The target was a bacterial nuclear transport factor 2 family protein.

Target sequence: MTQAEGTQPLDELIEAVHWYFDALYEGDAELFAKVMHPRVRLFSATDEPMVELDLPTYMDIVRNRPSPASRNDPRHDRVLSIEVATPTTAHVRVQDAVLPKMFTDDLTFLRVDGQWKIVSKVWHYVLAEPGAPKV

Starting nanobody, numbered sequentially along the chain: DVQLQESGGGLVQAGGSLRLSCAASGSFLKFYSVGWWRQAPGKEREFVARIIYPSLTLLADSVKGRFTISIDSAENTLALQMNRLKPEDTAVYYCFAYSRRQYWGQGTQVTVSS

Structure prediction before any mutation:
């Protein structure tokens, strides 16, 4: 079976996005560290003042909050768009949740040493509506 | 080891429809992505349609508006509904799945006569 030309970079990006979703759902800071570049920056203007985080700070937040999995929350993962723009750059827009917050994340990736790594996460959240399925 | 098996290919007149199915030895819902590629004689294998888990659908421009991709979770099959078929759609169609590696079916021939 011959591997199709041009599927590998997108397939690997999809896999990295899947790791991102699992890391968020399980609250797995070490998995986040595998998919995020060490110099990643994370920003949001949903709250004031604007949030800016580096990776160590983000990992601490993840470690110190109850994970969606620990609360048996339903998964809210969605990929809204995905584009491998060049051999080394990609953009993915996703939705996910750490209830009651519902996130829309813009993720910018670089391909470094053959691996897709998130270098920027920019997000906005809204609060989940009452009556959504809960555990 | 995942095995993929296509069915539903055949000969059809231009303007007609076919529905391809793909069965897998494991659940389609556990793959990161599943889809269909095709290869005409003397040409490179080309993308047709894929689903990125859980629901993002991508279609090649050449089939947009004519083809629909779906998963029937009850039957554990991946389907490609092909409408308004053209002679240019003649190819061997391959079922595809990805989870850490690529999995390919053996292919099913679709022939569209003018």
């Amino acid at each position: 079976m011959t591997q199709a030309e041009g599927t590998q970079p997108l397939d690997e990006l999809i896999e990295a996005v899947h790791w991102y979703f699992d890391a968020l759902y399980e609250g797995d800071a070490e998995l986040f560290a595998k998919v995020m570049h060490p110099r990643v920056r994370l920003f949001s203007a949903t709250d004031e003042p604007m949030v800016e985080l580096d990776l160590p700070t983000y990992m601490d937040i993840v470690r110190n909050r109850p994970s969606p999995a620990s609360r048996n929350d339903p998964r809210h993962d969605r990929v809204l768009s995905i584009e491998v723009a060049t051999p080394t750059t990609a953009h993915v827009r996703v939705q996910d949740a750490v209830l009651p917050k519902m996130f829309t994340d813009d993720l910018t990736f670089l391909r470094v040493d053959g691996q897709w790594k998130i270098v920027s996460k920019v997000w906005h959240y809204v609060l989940a509506e009452p009556g959504a399925p809960k555990v | 080891d995942v095995q993929l098996q296509e069915s539903g290919g055949g000969l059809v007149q231009a303007g007609g429809s076919l529905r391809l199915s793909c069965a897998a030895s494991g659940s389609f819902l556990k793959f990161y992505s599943v889809g269909w590629w095709r290869q005409a004689p003397g040409k490179e294998r080309e993308f047709v349609a894929r689903i990125i888990y859980p629901s993002l659908t991508l279609l090649a421009d050449s089939v947009k508006g004519r083809f629909t991709i779906s998963i029937d979770s009850a039957e554990n099959t991946l389907a490609l509904q092909m409408n308004r078929l053209k002679p240019e759609d003649t190819a061997v169609y391959y079922c595809f799945a990805y989870s850490r590696r690529q999995y390919w079916g053996q292919g099913t021939q679709v022939t569209v006569s003018s």

All structures and effects on binding were computed rather than measured, and may be mistaken.

The first trial made Arg50Trp in the binder's CDR2, and predicted binding was much weaker than for the starting design. Arg50 had rested against Leu10 and formed a salt bridge with Asp11, both in a target helix. The variant could not be placed reliably on the target. Tryptophan is rigid, bulky and uncharged, so the lost charge pair or a poor fit may have been responsible.

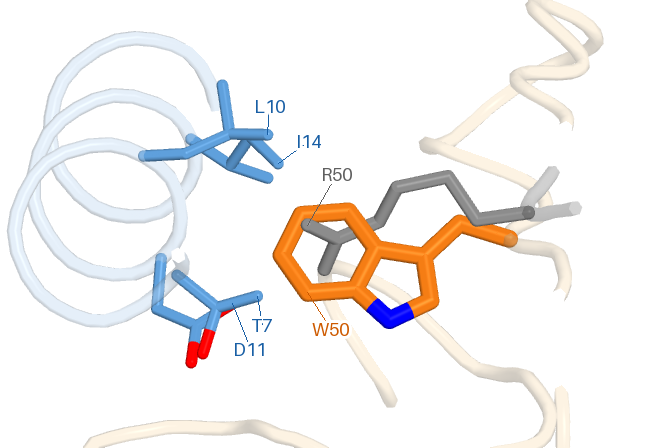
Binder mutation Arg50Trp near target Thr7, Leu10, Asp11 and Ile14, with the old side chain in gray, the new one in orange and target residues in blue. Only one of the repeated predictions is pictured each time, with dashes for its possible hydrogen bonds; the text counts only contacts that most of the models share.

With Tyr98Phe in CDR3, computed binding went up. Tyr98 had lain against target Asp11 and hydrogen-bonded to Glu15, whereas Phe98 simply packed against both. Elsewhere, binder Ile52 gained contact with target Val79, and binder Gln102 lost its hydrogen bond to target Thr7. The hydroxyl was evidently dispensable, and removing it may have let the ring settle better on the helix. This variant became the best design so far.

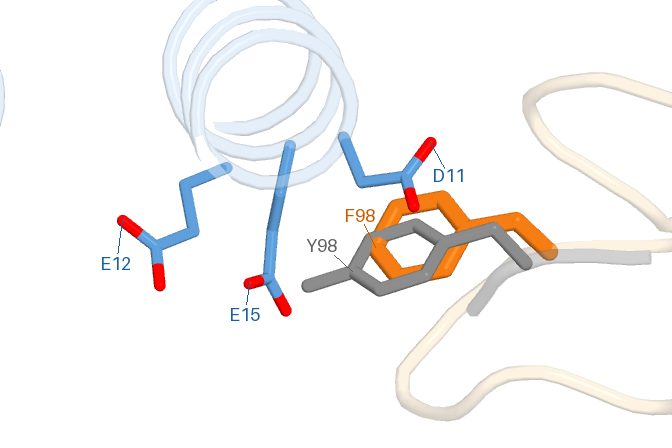
Tyr98Phe beside target Asp11, Glu12 and Glu15.

Phe98Arg, at the same position, made predicted binding far weaker. The ring's contacts with target Asp11 and Glu15 gave way to an uncertain binding arrangement. Although arginine might seem a natural partner for these acidic residues, the result suggested that a flat aromatic surface mattered more here than a complementary charge.

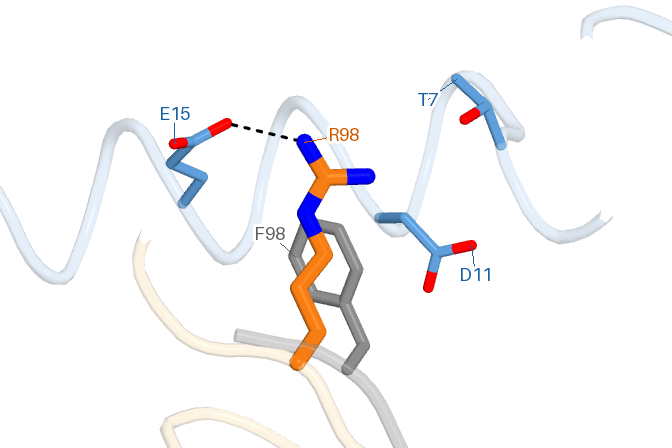
Phe98Arg with target Thr7, Asp11 and Glu15.

Computed binding fell sharply when Ser33Lys (CDR1), Tyr53Asp and Leu56Ile (CDR2), and Arg100Ile (CDR3) were combined. Leu56 had covered Val79, Leu80 and Ser81 on a target strand, while Ser33, Tyr53 and Arg100 had only grazed target Ile14, His18 and Glu15, respectively. No dependable complex emerged. New charges near nonpolar surface or altered branching at position 56 could have interfered, but the effects could not be separated.

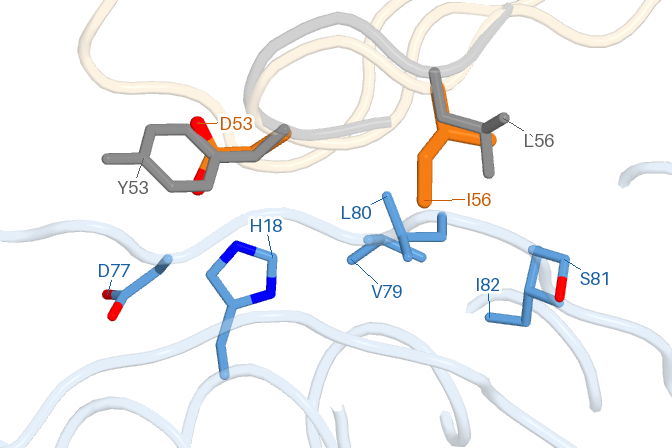
Leu56Ile and Tyr53Asp laid onto the earlier design's pose, with target His18, Asp77 and Val79 to Ile82.

The next trial combined Tyr32Gln in CDR1 with Arg50Gln, Tyr53Thr and Phe96Tyr, and predicted binding was weaker. Tyr32 had spanned target Ile14, Glu15 and His18, but Gln32 kept only His18. Gln50 lacked the salt bridge and merely brushed Leu10, Asp11 and Ile14, and Thr53 made no lasting contact. The binder shifted, with its Tyr96 in CDR3 now hydrogen-bonding to target Asp11 and its Leu58 meeting target Ile82. These gains apparently did not offset the losses.

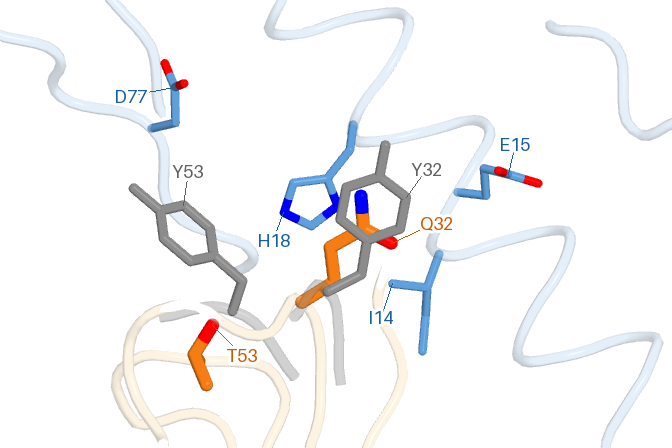
Tyr32Gln and Tyr53Thr near target Ile14, Glu15, His18 and Asp77.

Arg50His lowered computed binding greatly. In place of arginine's contacts with target Leu10 and Asp11, there was no well-defined docking position. Histidine is shorter and mostly uncharged at neutral pH, which probably made it a poor substitute in the salt bridge.

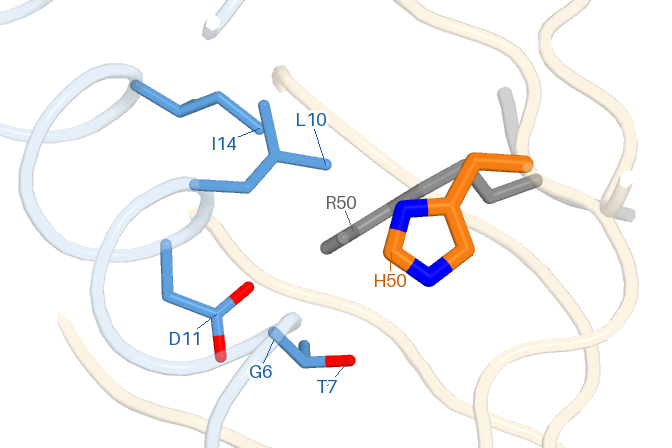
Arg50His with target Gly6, Thr7, Leu10, Asp11 and Ile14.

Predicted binding was much weaker with Leu58Val in CDR2. Leu58 had made only glancing contact with target Leu10 and Ile82, and the shorter valine did not consistently reach the target. So small a change in contacts did not explain the size of the effect.

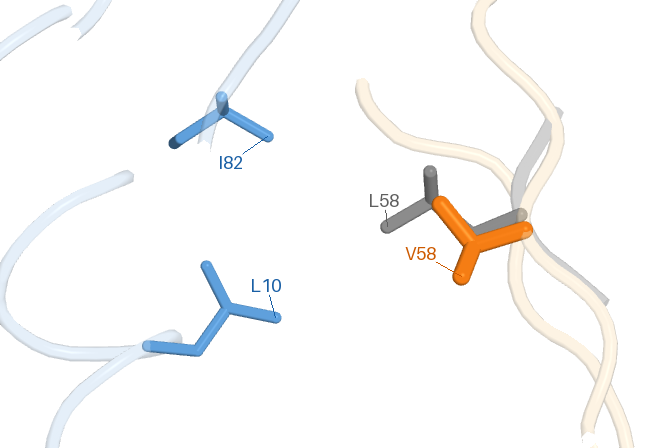
Leu58Val near target Leu10 and Ile82.

Pairing Arg50Tyr with Ile52Leu in CDR2 sent computed binding far down. Arg50 had engaged target Leu10 and Asp11, and Ile52 had bridged Ile14 on the helix and Val79 on the strand. The variant's position on the target was unresolved. The decline resembled those seen with other rings at position 50, though Leu52 may also have contributed.

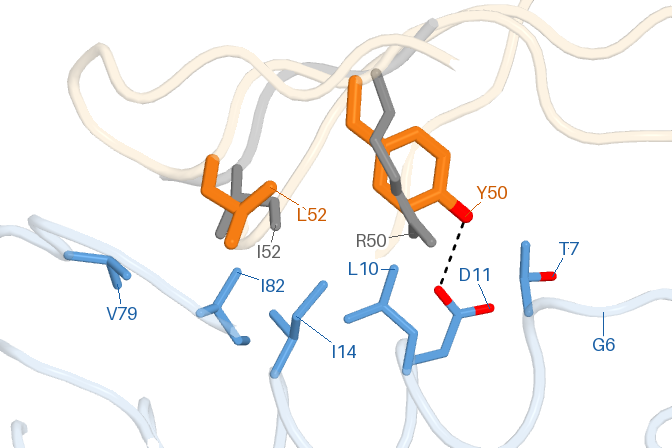
Arg50Tyr and Ile52Leu among target Gly6, Thr7, Leu10, Asp11, Ile14, Val79 and Ile82.

Tyr32His gave weaker predicted binding. His32 touched target His18 and hydrogen-bonded to it, but gave up the tyrosine's contacts with Ile14 and Glu15. As with glutamine, the smaller side chain covered less of the helix, and the new hydrogen bond seemed insufficient compensation.

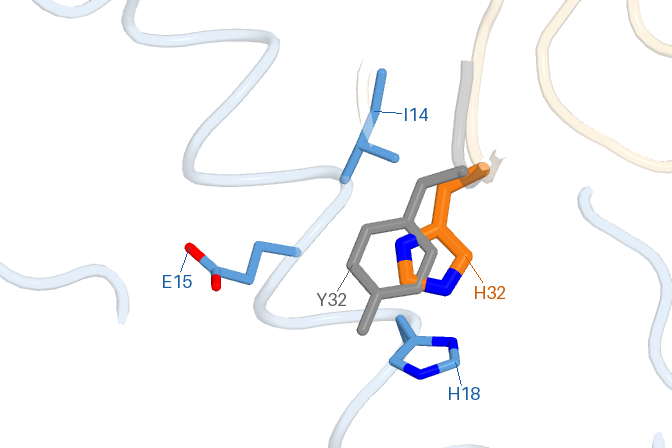
Tyr32His beside target Ile14, Glu15 and His18.

When Pro54Ser and Leu56Glu were made together in CDR2, computed binding dropped steeply. Ser54 lost the proline's contact with target Arg78, and Glu56 retained Ser81 but not Val79 or Leu80. Binder Ser55 traded its hydrogen bond with target Arg78 for one with the Val79 backbone, while binder Trp37 and Tyr53 reached target Ala4 and Phe21, respectively. A carboxylate plausibly suited the largely nonpolar strand patch poorly, although the loss of proline was not tested separately.

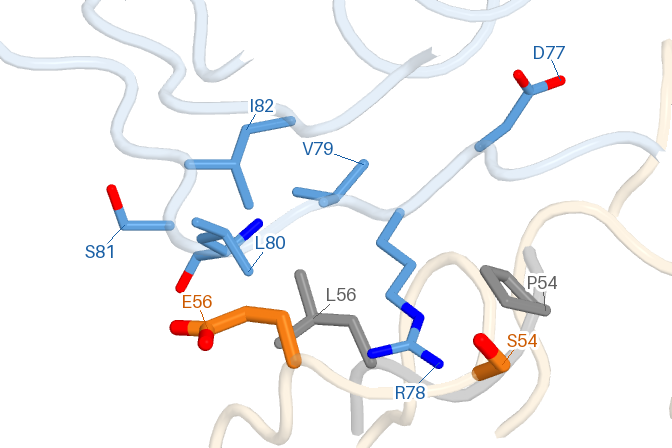
Leu56Glu and Pro54Ser along target residues Asp77 to Ile82.

Arg50Met also left predicted binding much weaker. Methionine preserved the contact with target Leu10 but could not form the salt bridge to Asp11. That a long, flexible but neutral side chain did not suffice pointed to charge as arginine's main contribution.

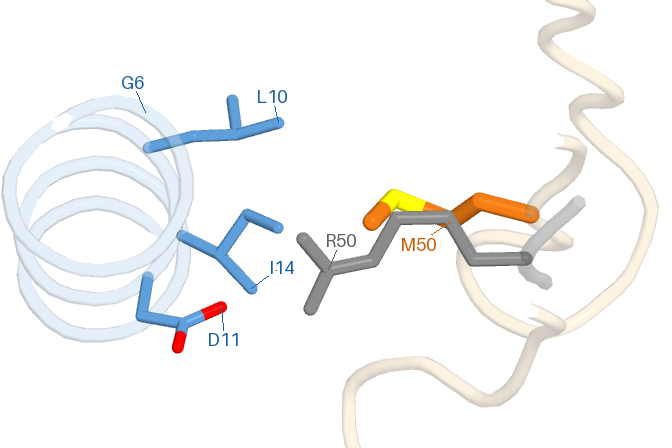
Arg50Met with target Gly6, Leu10, Asp11 and Ile14.

Arg100Gly and Gln102Arg, both in CDR3, together raised computed binding. Gln102 had hydrogen-bonded to target Asp11, whereas Arg102 formed a salt bridge with it and lay against both Asp11 and Gln8. Position 100 barely reached target Glu15 before or after, and binder Arg50 lost its contact with target Leu10. The added charge pair was a likely explanation, though glycine could also have helped by freeing the loop. Both mutations were carried forward.

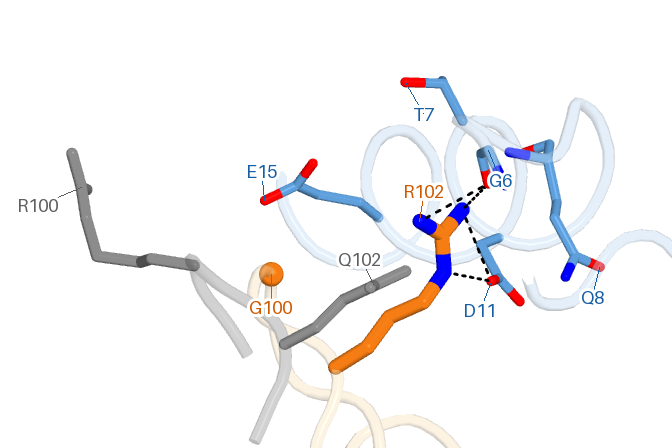
Gln102Arg and Arg100Gly near target Gly6, Thr7, Gln8, Asp11 and Glu15.

Predicted binding grew stronger with Tyr53Ser. By this stage Tyr53 had no persistent contact with the target, but Ser53 sat against Val79 and hydrogen-bonded to its backbone. Binder Leu56 extended to target Ile82 and binder Phe98 to target Ile14, while binder Pro54 left target Arg78. Replacing an unengaged side chain with one that met the strand may have improved the seating of CDR2. The variant became the best design so far.

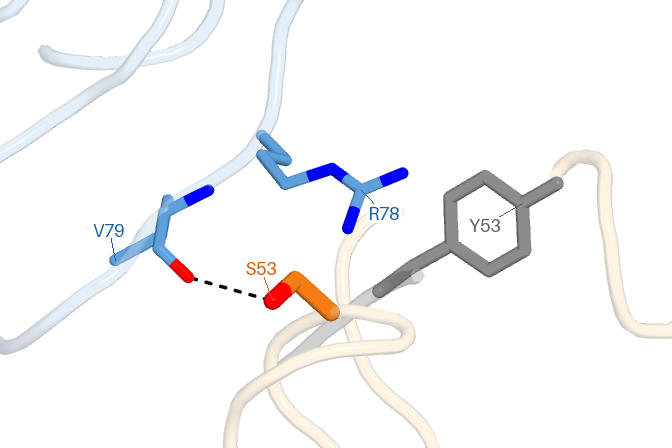
Tyr53Ser beside target Arg78 and Val79.

Ser33Gly caused a large fall in computed binding. Ser33 had only skimmed target Ile14, yet without its side chain the complex could not be modelled with confidence. The contacts offered little explanation, but glycine's flexibility may have unsettled the end of CDR1, next to binder Tyr32.

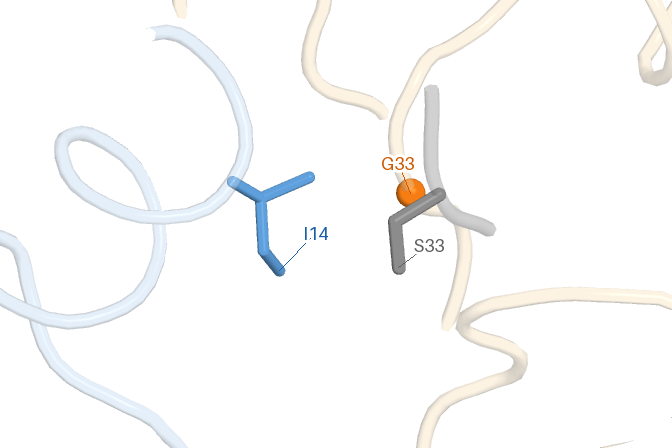
Ser33Gly near target Ile14.

The combination of Leu29Ser (CDR1), Ser53Phe and Pro54Asn (CDR2), and Arg101Lys (CDR3) made predicted binding stronger. Phe53 gave up serine's backbone hydrogen bond but nestled among target Ile14, Val17, His18, Phe21 and Val79, a largely hydrophobic patch between helix and strand. Positions 29, 54 and 101 had no stable target contact before or after. Binder Tyr32 gained a hydrogen bond to target His18, framework Phe47 met target Glu5, and binder Ser55 leaned on target Arg78 instead of hydrogen-bonding to it.

Burial of Phe53 was the most visible change, but no variant isolated it. Tyrosine had made little contact from this position, perhaps because of its hydroxyl or the different neighboring residues. The whole set was carried forward.

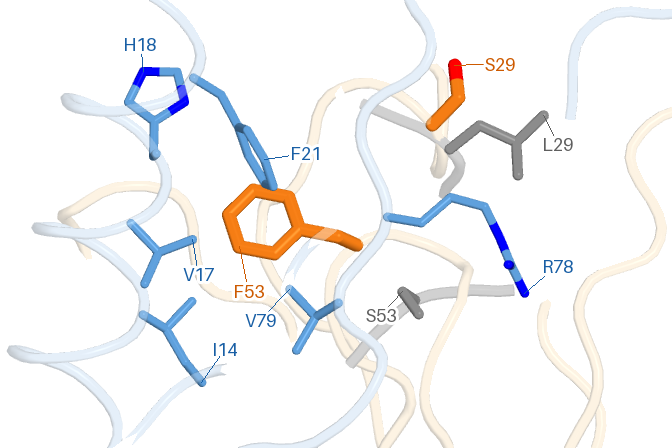
Ser53Phe and Leu29Ser, with target Ile14, Val17, His18, Phe21, Arg78 and Val79.

Tyr32Trp, Ser33Asn, Phe53Arg and Leu56Glu together drove computed binding far down. Tyr32 and Phe53 had covered the target helix from Ile14 to Phe21, with Ser33 at the margin, and Leu56 had followed the strand from Val79 to Ile82. No credible placement was found for the variant. Putting charges on both hydrophobic patches was probably costly, although the larger CDR1 side chains might also have crowded the interface.

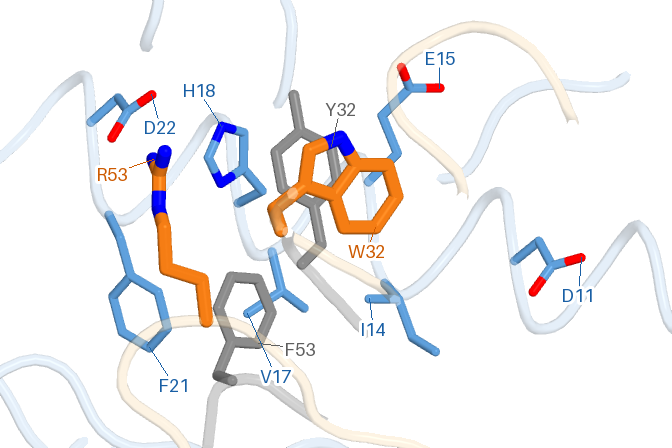
Phe53Arg and Tyr32Trp near target Asp11, Ile14, Glu15, Val17, His18, Phe21 and Asp22.

With Ile52Leu and Leu58Ile, predicted binding was weaker. Leu52 stayed on target Ile14 but exchanged Val79 for Ile82, and Ile58 touched target Glu5 just as Leu58 had. Since both mutations preserved size and hydrophobicity, side-chain shape presumably mattered, at one position or both.

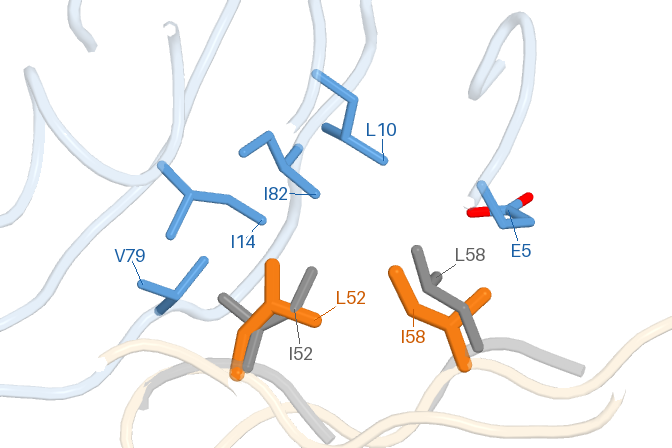
Ile52Leu and Leu58Ile with target Glu5, Leu10, Ile14, Val79 and Ile82.

The best design overall carried Leu29Ser, Tyr53Phe, Pro54Asn, Tyr98Phe, Arg100Gly, Arg101Lys and Gln102Arg. Its predicted binding was far stronger than that of the starting nanobody, and its interface was modelled with confidence.

Final sequence: DVQLQESGGGLVQAGGSLRLSCAASGSFSKFYSVGWWRQAPGKEREFVARIIFNSLTLLADSVKGRFTISIDSAENTLALQMNRLKPEDTAVYYCFAFSGKRYWGQGTQVTVSS

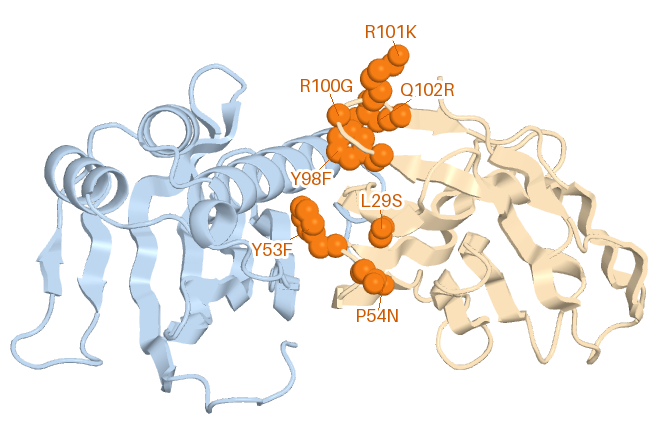
The whole final complex, with the target in pale blue, the binder in pale orange and side chains that differ from the start as orange spheres.

For this target, the predictions favored positive charge around Asp11 and close aromatic or aliphatic packing over the adjoining helix and strand. Binder Arg50 and Arg102 both formed salt bridges with target Asp11, and every variant lacking Arg50 had weaker predicted binding. Along the helix, the preferred binder residues were Tyr32 over target Ile14, Glu15 and His18, and Phe98 over Asp11, Ile14 and Glu15. Binder Ile52 and Phe53 supplied hydrophobic bulk between helix and strand, although serine at 53 offered a smaller, hydrogen-bonding alternative. On the strand, binder Leu56 covered target Val79 to Ile82, and binder Ser55 hydrogen-bonded to the Val79 backbone.

The predictions disfavored neutral residues at binder position 50, arginine at 98 despite its acidic surroundings, and smaller polar side chains at 32. Charges at 53 or 56 and leucine at 52 also appeared unfavorable, though they were tested only alongside other mutations. Binder Ser33 and Leu58 were best left unchanged, since even their light contacts gave no assurance that a substitution would be tolerated.